# Fitting a nanobody to a VapC toxin surface

How can one binder satisfy carboxylates, exposed backbone groups and greasy side chains that lie side by side? That is the problem posed by this site on a Rhizobium VapC family toxin, from a type II toxin-antitoxin system. Polar groups need well-placed partners to repay the water they lose, while nonpolar ones need a close fit.

Target sequence: MRVIDSSVWIEILADGPCAGRLLEDVPAPQEIAMPSIIELELAKWIAREADSATLRKFLAFSSQCISAPLDTKRALMAAEVHRDLKLATADAIVYAAALEFEAELVTCDRHFESLPQVLYIPNK

Starting nanobody: EVQLVESGGGQVETGGSLRLSCQASGSGVNSYMMAWFRQRPGKEREFVATITSSGTYTTYGSSVKGRFTISRDNAKSTVYLQMNSLKPEDTAVYYCYAFHGTEQSWGQGTQVTVSS

Structure prediction before any mutation:
């Protein structure tokens, strides 16, 4: 089980220099928990940097993933994670989802580098 | 800097129980998230359980969920792992781990051996 962070998705979708390397750590969709905050972040990025065809492809892929919406229980856990780990609110929601789903978080964001259950892959 | 000392490891029969303790010391220890990890023979270190600084929220690895309970007593700066219904596959070195912001510390580990 993995959670794939927005920083990884953006590098892949932009066909950036690290996209091929990052794809090696993206499992089949049935092994991905997809937090709704990541869907929000990607929808915003795709609307600005890509097109409706790309959005449809991503949503078709995301629909095969395990849904991780921000419900009350997860929101309250994320608030405590935010305080304890000094993560920004979006990052705290993502990390709380990874913990709850017993998932490894795959990310290019250094803010997660030292945390348990994180696979940090630098994209520079 | 936070220092962690585990205790309570030992040998127990299948189906038995053990309680591990982790004594935390240092500035601000009650603001740390705490976790237990284990390293089984020939395996990499794996996540067991975590608890938020308040003790309100806990998360468990799938192999221990329903059998193990993490708790903390902030008055004593101590984190516990109650291990029930122990199996031979629970045999491992158990490590306490503390993290707050970018700061992190590991304990030295305590051996748990579950005999059949």
């Amino acid at each position: 089980m993995r959670v794939i962070d927005s920083s990884v998705w953006i590098e892949i979708l932009a066909d950036g220099p690290c996209a091929g390397r990052l794809l090696e750590d993206v499992p089949a969709p049935q092994e991905i928990a997809m937090p709704s905050i990541i869907e929000l972040e990607l929808a915003k990025w795709i609307a600005r940097e890509a097109d409706s065809a790309t959005l449809r492809k991503f949503l078709a892929f995301s629909s095969q993933c395990i849904s991780a919406p921000l419900d009350t229980k997860r929101a309250l856990m994320a608030a405590e994670v935010h305080r304890d780990l000094k993560l920004a609110t979006a990052d705290a929601i993502v990390y709380a989802a990874a913990l709850e789903f017993e998932a490894e978080l795959v990310t290019c964001d250094r803010h997660f580098e030292s945390l348990p259950q994180v696979l940090y892959i630098p994209n520079k | 800097e936070v220092q962690l000392v585990e205790s309570g490891g030992g040998q127990v029969e299948t189906g038995g129980s053990l309680r591990l303790s982790c004594q935390a010391s240092g500035s601000g220890v009650n603001s740390y998230m705490m976790a237990w990890f284990r390293q089984r023979p020939g395996k990499e270190r794996e996540f067991v359980a975590t608890i938020t600084s308040s003790g309100t929220y806990t998360t468990y690895g799938s192999s221990v969920k329903g059998r193990f309970t993490i708790s903390r007593d902030n008055a004593k700066s101590t984190v516990y792992l109650q291990m029930n219904s122990l199996k031979p596959e629970d045999t491992a070195v158990y490590y306490c781990y503390a993290f707050h912001g970018t700061e992190q510390s590991w304990g030295q580990g305590t051996q748990v051996t579950v005999s059949s």

All structures and binding effects here are computed predictions, and none is an experimental finding. Residues are numbered sequentially along each chain, without an antibody numbering scheme. Substitutions are always in the binder, and each candidate is built from and compared with the current lead, initially the starting nanobody.

## CDR2 and the acidic helix

What follows from T to N at position 52, in CDR2?

Prediction: Predicted affinity falls sharply. The threonine hydrogen-bonds to target E80 and rests against it, whereas the asparagine variant cannot be placed reliably. An amide can also donate hydrogen bonds, but its reach and shape may not suit this spot.

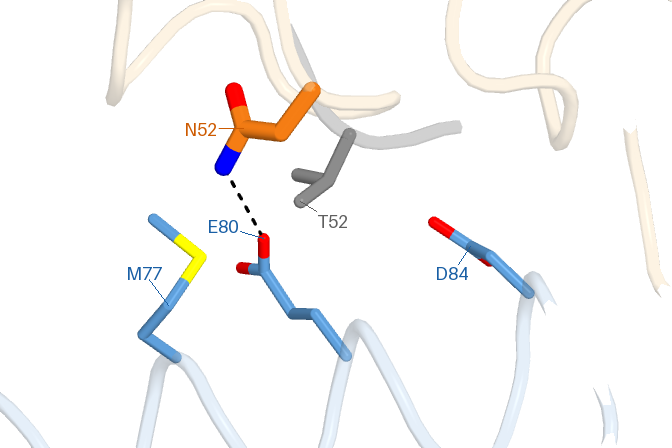
T to N at position 52 near target M77, E80 and D84, with the old side chain gray, the new one orange and target residues blue. Here and below, any dashes link polar atoms that lie close in one sampled model; the text goes by what most predictions agree on, which may be fewer bonds.

How does T to S at position 52 compare?

Prediction: This candidate is predicted to bind much worse, and its binding geometry is uncertain. Serine retains a hydroxyl for target E80, so the missing methyl probably matters, either filling space or orienting that hydroxyl.

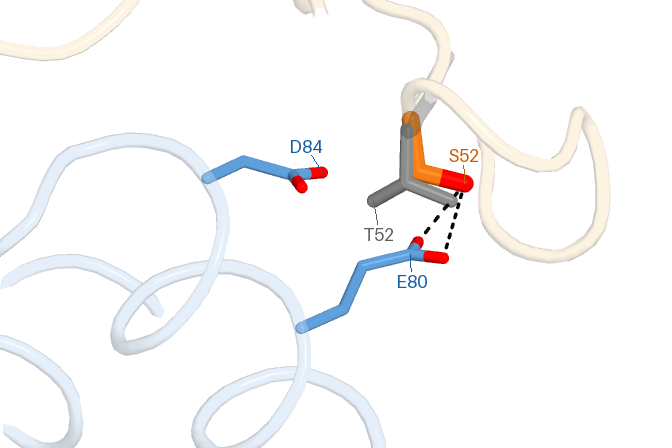
T to S at position 52, with target E80 and D84.

## CDR3, CDR1 and the nonpolar patch

What is the effect of G to F at position 101, in CDR3?

Prediction: Predicted affinity is lower. The glycine forms a main-chain hydrogen bond with the backbone of target D84, while phenylalanine yields no dependable arrangement. Glycine's small size and flexibility may permit that close approach.

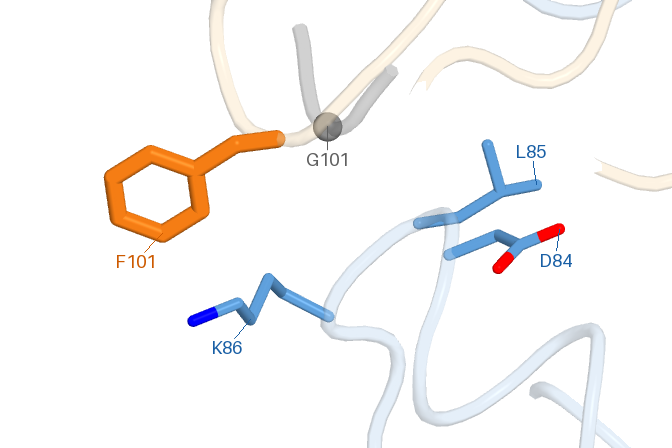
G to F at position 101, with target D84, L85 and K86.

What about F to E at position 99, also in CDR3?

Prediction: The calculation strongly disfavors it. The phenylalanine lies against target L85, L115 and P116, and with glutamate no trustworthy complex emerges. Burying a charge among these hydrocarbon side chains is probably costly.

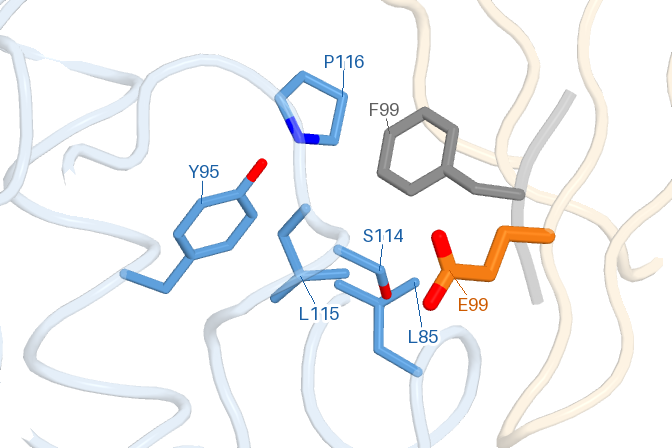
F to E at position 99, with target L85, Y95, S114, L115 and P116.

How does M to N at position 33, in CDR1, fare?

Prediction: It is predicted to destabilize the complex greatly. Methionine touches target D84 and L85, but the asparagine variant's position is unresolved. A short polar amide seems a poor replacement for a flexible chain that covers leucine.

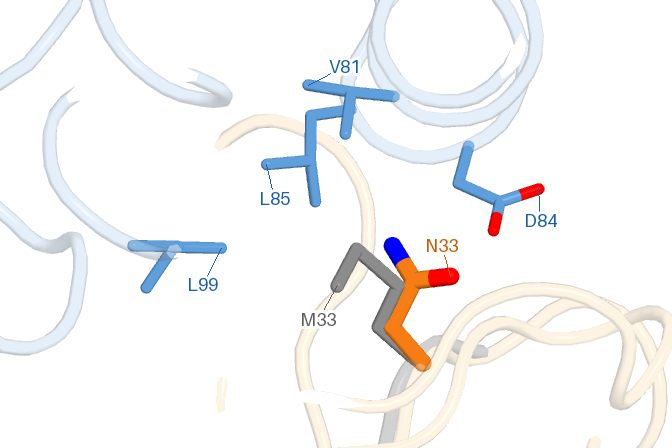
M to N at position 33, with the variant laid onto the earlier design's pose, near target V81, D84, L85 and L99.

What happens when F to L at position 99 accompanies H to R at position 100?

Prediction: The pair is predicted to bind better and becomes the current lead. Leucine keeps target L115 and P116, with an L85 contact absent here but present in later models of the lead. Histidine's hydrogen bond to the target D84 backbone and its contact with K86 give way to an arginine that only grazes D84.

Elsewhere, binder F47 reaches target P116, and binder T59 hydrogen-bonds to the target L99 backbone and touches E102. The nanobody may be seated more snugly, but neither substitution can be credited alone.

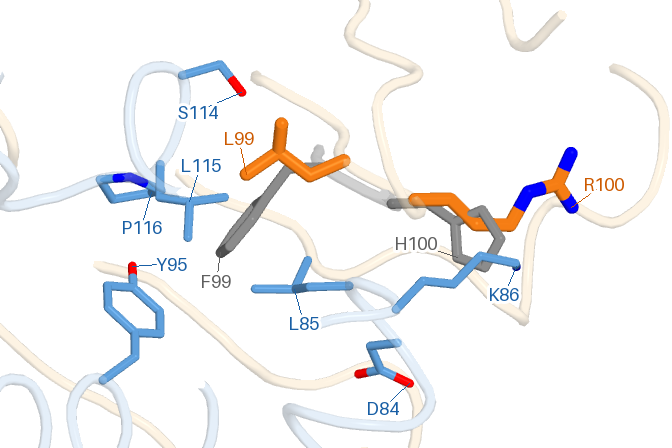
F to L at position 99 and H to R at position 100, with target D84, L85, K86, Y95, S114, L115 and P116.

## The flanks of the site

What does T to M at position 56, in CDR2, do?

Prediction: Predicted affinity falls. Threonine only brushes target E80, and methionine finds no lasting partner. So small a change in contacts does not explain the result.

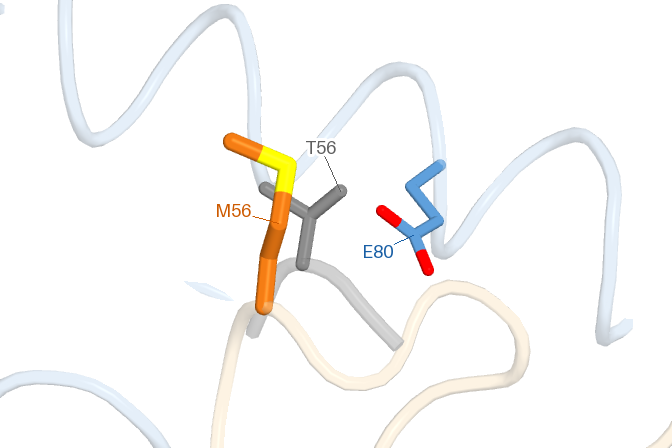
T to M at position 56, with target E80.

And Q to R at position 104, in CDR3?

Prediction: Predicted affinity rises, and this candidate takes over as the current lead. Glutamine scarcely reaches target S114, whereas arginine lies against it and forms a hydrogen bond. The longer side chain, with its several donors, plausibly bridges the gap.

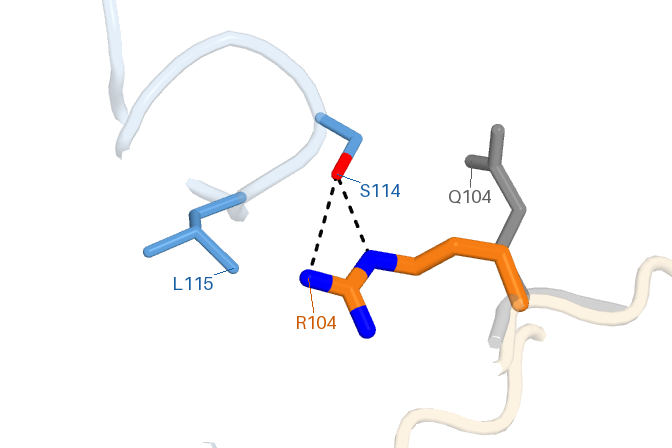
Q to R at position 104, with target S114 and L115.

## Contacts with target E80, D84 and S114

What comes of T to H at position 52?

Prediction: Predicted affinity is far lower. Threonine's hydrogen bond and close fit to target E80 give way to an ill-defined complex. With asparagine, serine and histidine all disfavored, this position appears to need threonine's compact, branched shape as well as a donor.

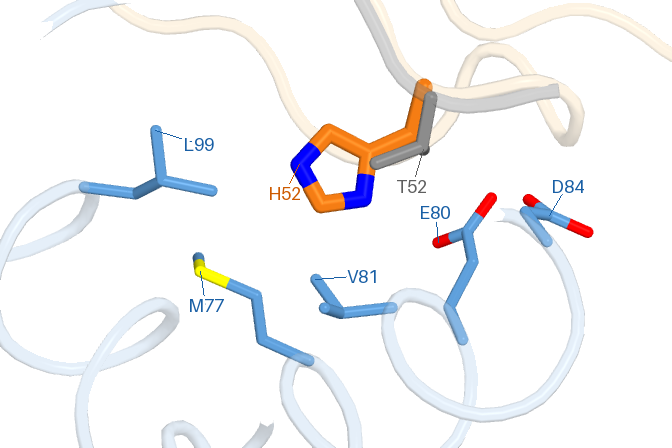
T to H at position 52, with target M77, E80, V81, D84 and L99.

How does Y to D at position 97, at the base of CDR3, turn out?

Prediction: It is strongly disfavored by the calculation. Tyrosine hydrogen-bonds to the target S114 backbone, while aspartate, much shorter and lacking a donor, makes no persistent contact. Binder R104 picks up a bond to that backbone, but binder T59 and Y60 lose their bonds to target L99 and E102, and binder L99 leaves target L85.

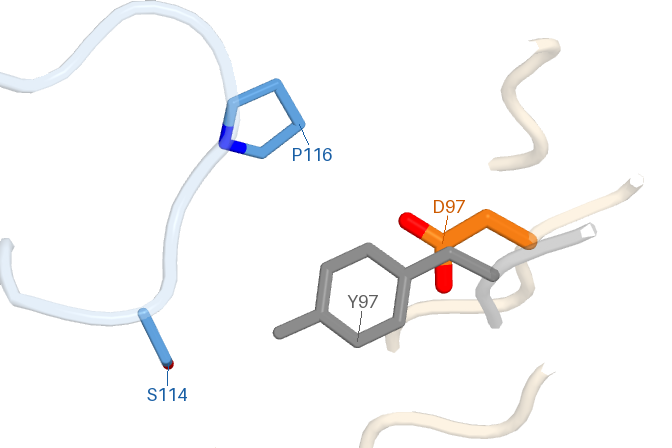
Y to D at position 97, with target S114 and P116.

What results from G to P at position 101 together with R to G at position 104?

Prediction: The pair is predicted to bind far worse. Proline, which has no backbone NH, touches target L85 and K86 but loses glycine's bond to D84. Glycine at 104 gives up target S114, although binder T102 gains a backbone bond there. Binder F47, S54 and T59 also lose contacts, and either substitution could be responsible.

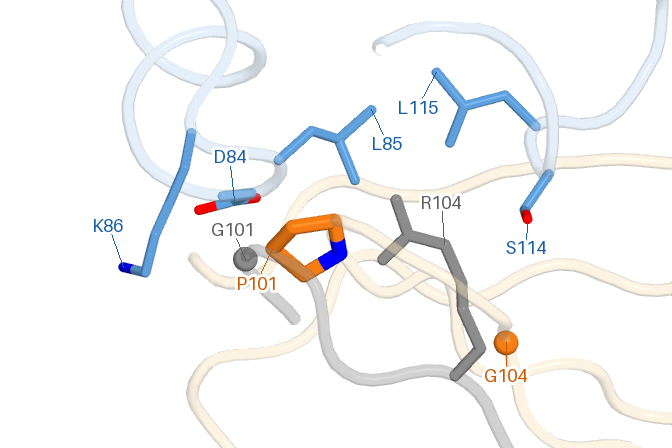
G to P at position 101 and R to G at position 104, with target D84, L85, K86, S114 and L115.

## The CDR3 and CDR2 side chains

What is expected of L to N at position 99?

Prediction: Predicted affinity drops steeply. Asparagine keeps target L85 and hydrogen-bonds to S114, but abandons L115 and P116. Binder M33 gains contacts, yet binder G101 loses its bond to target D84, and binder R100 approaches the like-charged target K86. A new hydrogen bond apparently cannot replace nonpolar coverage.

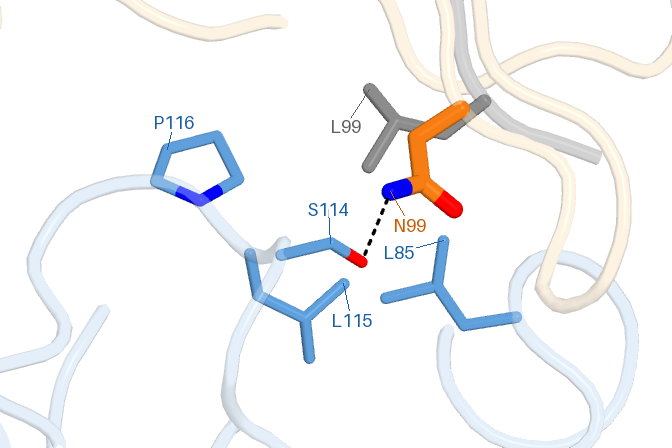
L to N at position 99, with target L85, S114, L115 and P116.

How does S to G at position 53, in CDR2, fare alongside L to Y at position 99?

Prediction: This candidate is predicted to bind worse. Tyrosine preserves leucine's contacts with target L85, L115 and P116. Glycine keeps a backbone bond to target D84 but loses serine's side-chain bond. Binder R104 gains a bond to the target E113 backbone, while binder T52 and S54 loosen around target E80. The two effects cannot be separated.

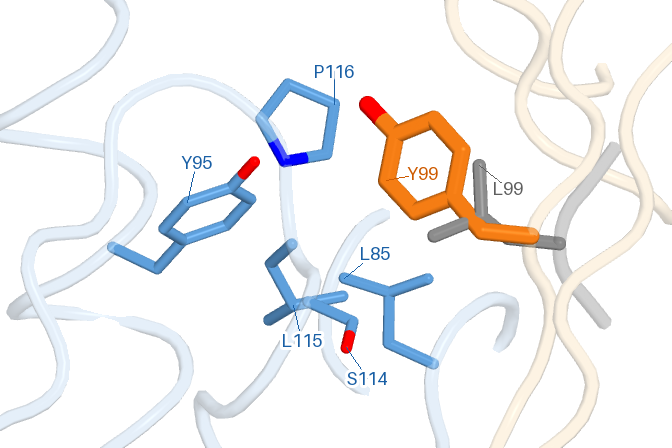
L to Y at position 99, with target L85, Y95, S114, L115 and P116.

What does R to S at position 104 bring?

Prediction: Predicted affinity is much lower. Serine loses arginine's hold on target S114, and binder Y60 loses its backbone bond to target E102. Since glutamine also hardly reaches S114, length seems to count for more than polarity alone.

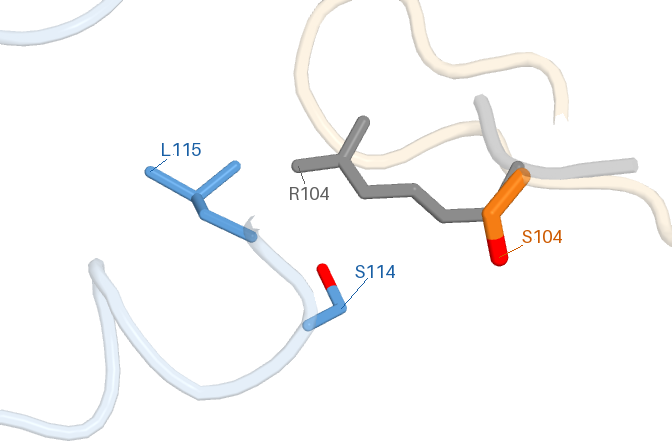
R to S at position 104, with target S114 and L115.

What if S to G at position 53 is paired with Y to S at position 97?

Prediction: Together they are predicted to destabilize the complex severely. Position 53 again keeps only its backbone bond to target D84, and serine at 97 falls short of the target S114 backbone, which binder R104 now engages. Binder G101 shifts its bond from target D84 to L85. The aspartate result suggests that losing tyrosine contributes, though it is not isolated here.

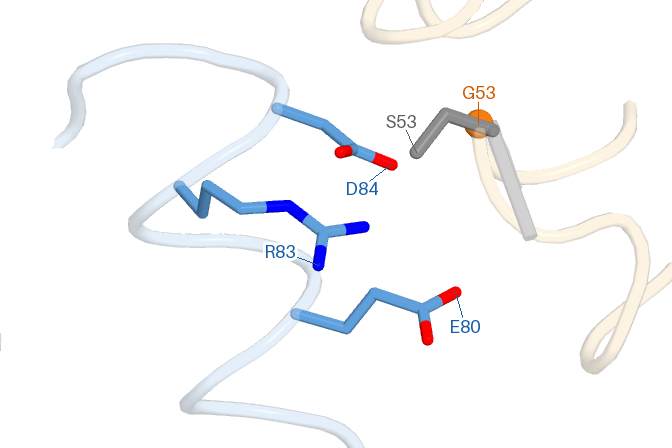
S to G at position 53, with target E80, R83 and D84.

What follows from S to Y at position 54, in CDR2, with L to G at position 99?

Prediction: The calculation heavily disfavors this combination. Tyrosine loses serine's side-chain bond to target E80 but keeps the backbone bond, leans on E80 and R83, and hydrogen-bonds to R83. Glycine surrenders leucine's nonpolar contacts, merely skimming target D84 and L85, while binder Y57 leaves target L76 and E80. Uncovering the nonpolar patch is a plausible cause, but tyrosine's own effect is unknown.

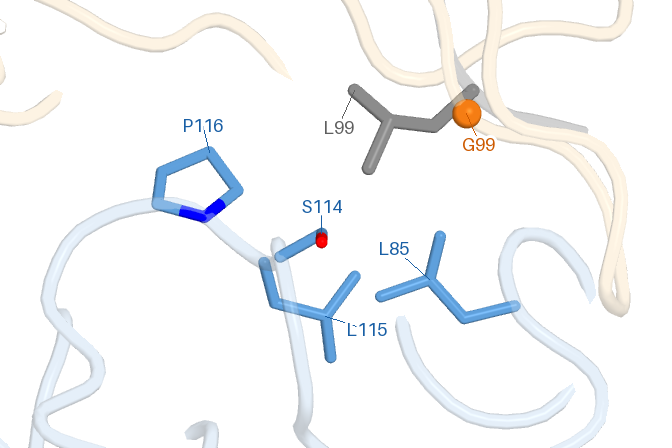
L to G at position 99, with target L85, S114, L115 and P116.

How does S to D at position 53 compare with the current lead?

Prediction: It is predicted to bind much worse. Serine bonds to target D84 through both side chain and backbone, whereas aspartate loses those bonds and sits close to the negative charges of target E80 and D84. Repulsion is the likely reason, and may also explain contacts lost by binder Y57, T59 and Y60.

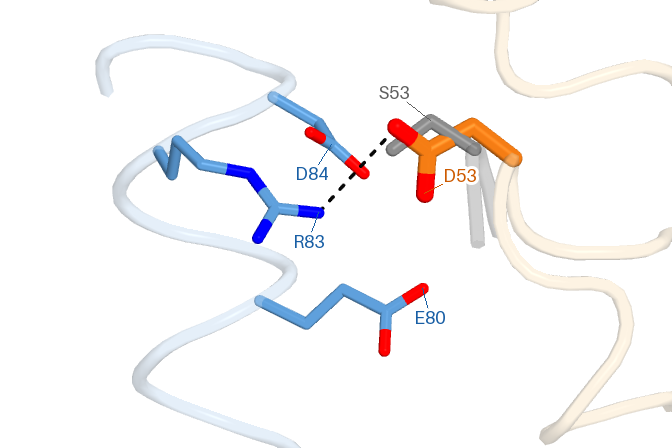
S to D at position 53, with target E80, R83 and D84.

What is the effect of T to S at position 59, in CDR2?

Prediction: Predicted affinity is higher, making this the current lead. Serine retains threonine's contact with target L99 and the bond to its backbone, gives up touching E102, and adds a hydrogen bond to Q117. Binder M33 and A35 gain contacts with target Y95 and P116, respectively. Removing the methyl may let the surfaces settle closer.

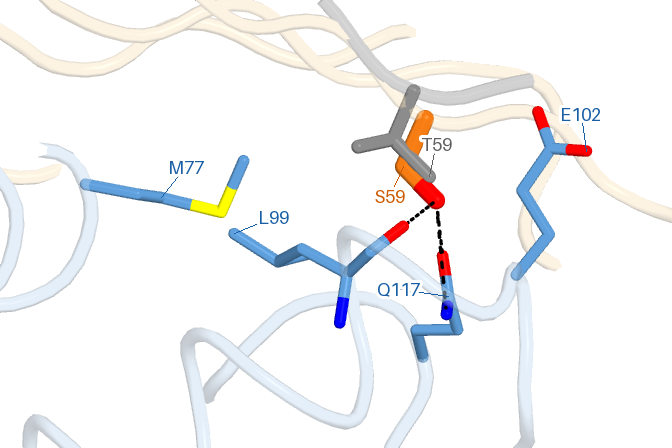
T to S at position 59, with target M77, L99, E102 and Q117.

## The whole interface

The best design carries T to S at position 59, F to L at position 99, H to R at position 100 and Q to R at position 104. It is predicted to bind far better than the starting nanobody, with a confidently modelled interface.

Final sequence: EVQLVESGGGQVETGGSLRLSCQASGSGVNSYMMAWFRQRPGKEREFVATITSSGTYTSYGSSVKGRFTISRDNAKSTVYLQMNSLKPEDTAVYYCYALRGTERSWGQGTQVTVSS

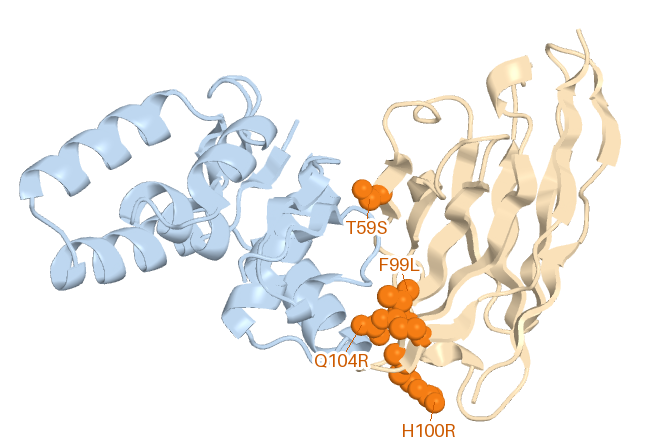
The final complex, with the target pale blue, the binder pale orange and side chains that differ from the start shown as orange spheres.

Against target E80 and D84, the predictions favor small hydroxyl-bearing residues: binder T52, S53 and S54, with threonine preferred to every alternative tried at 52. Binder Y57 covers target L76 and M77 nearby, and glycine at binder 101 allows a backbone bond to D84.

Over target L85, L115 and P116, they favor a hydrophobic side chain such as leucine at binder 99, supported by M33 and the nonpolar F37 and F47. Target S114 calls for long-reaching donors, binder Y97 and R104. At binder 59, serine links target L99 and Q117, while binder Y60 and K65 engage target E102 through a backbone bond and a salt bridge.

The predictions argue against negative charge at binder 53, 97 or 99, a short polar amide at 33 or 99, a bulky ring at 101, and shortening the side chains that reach target S114.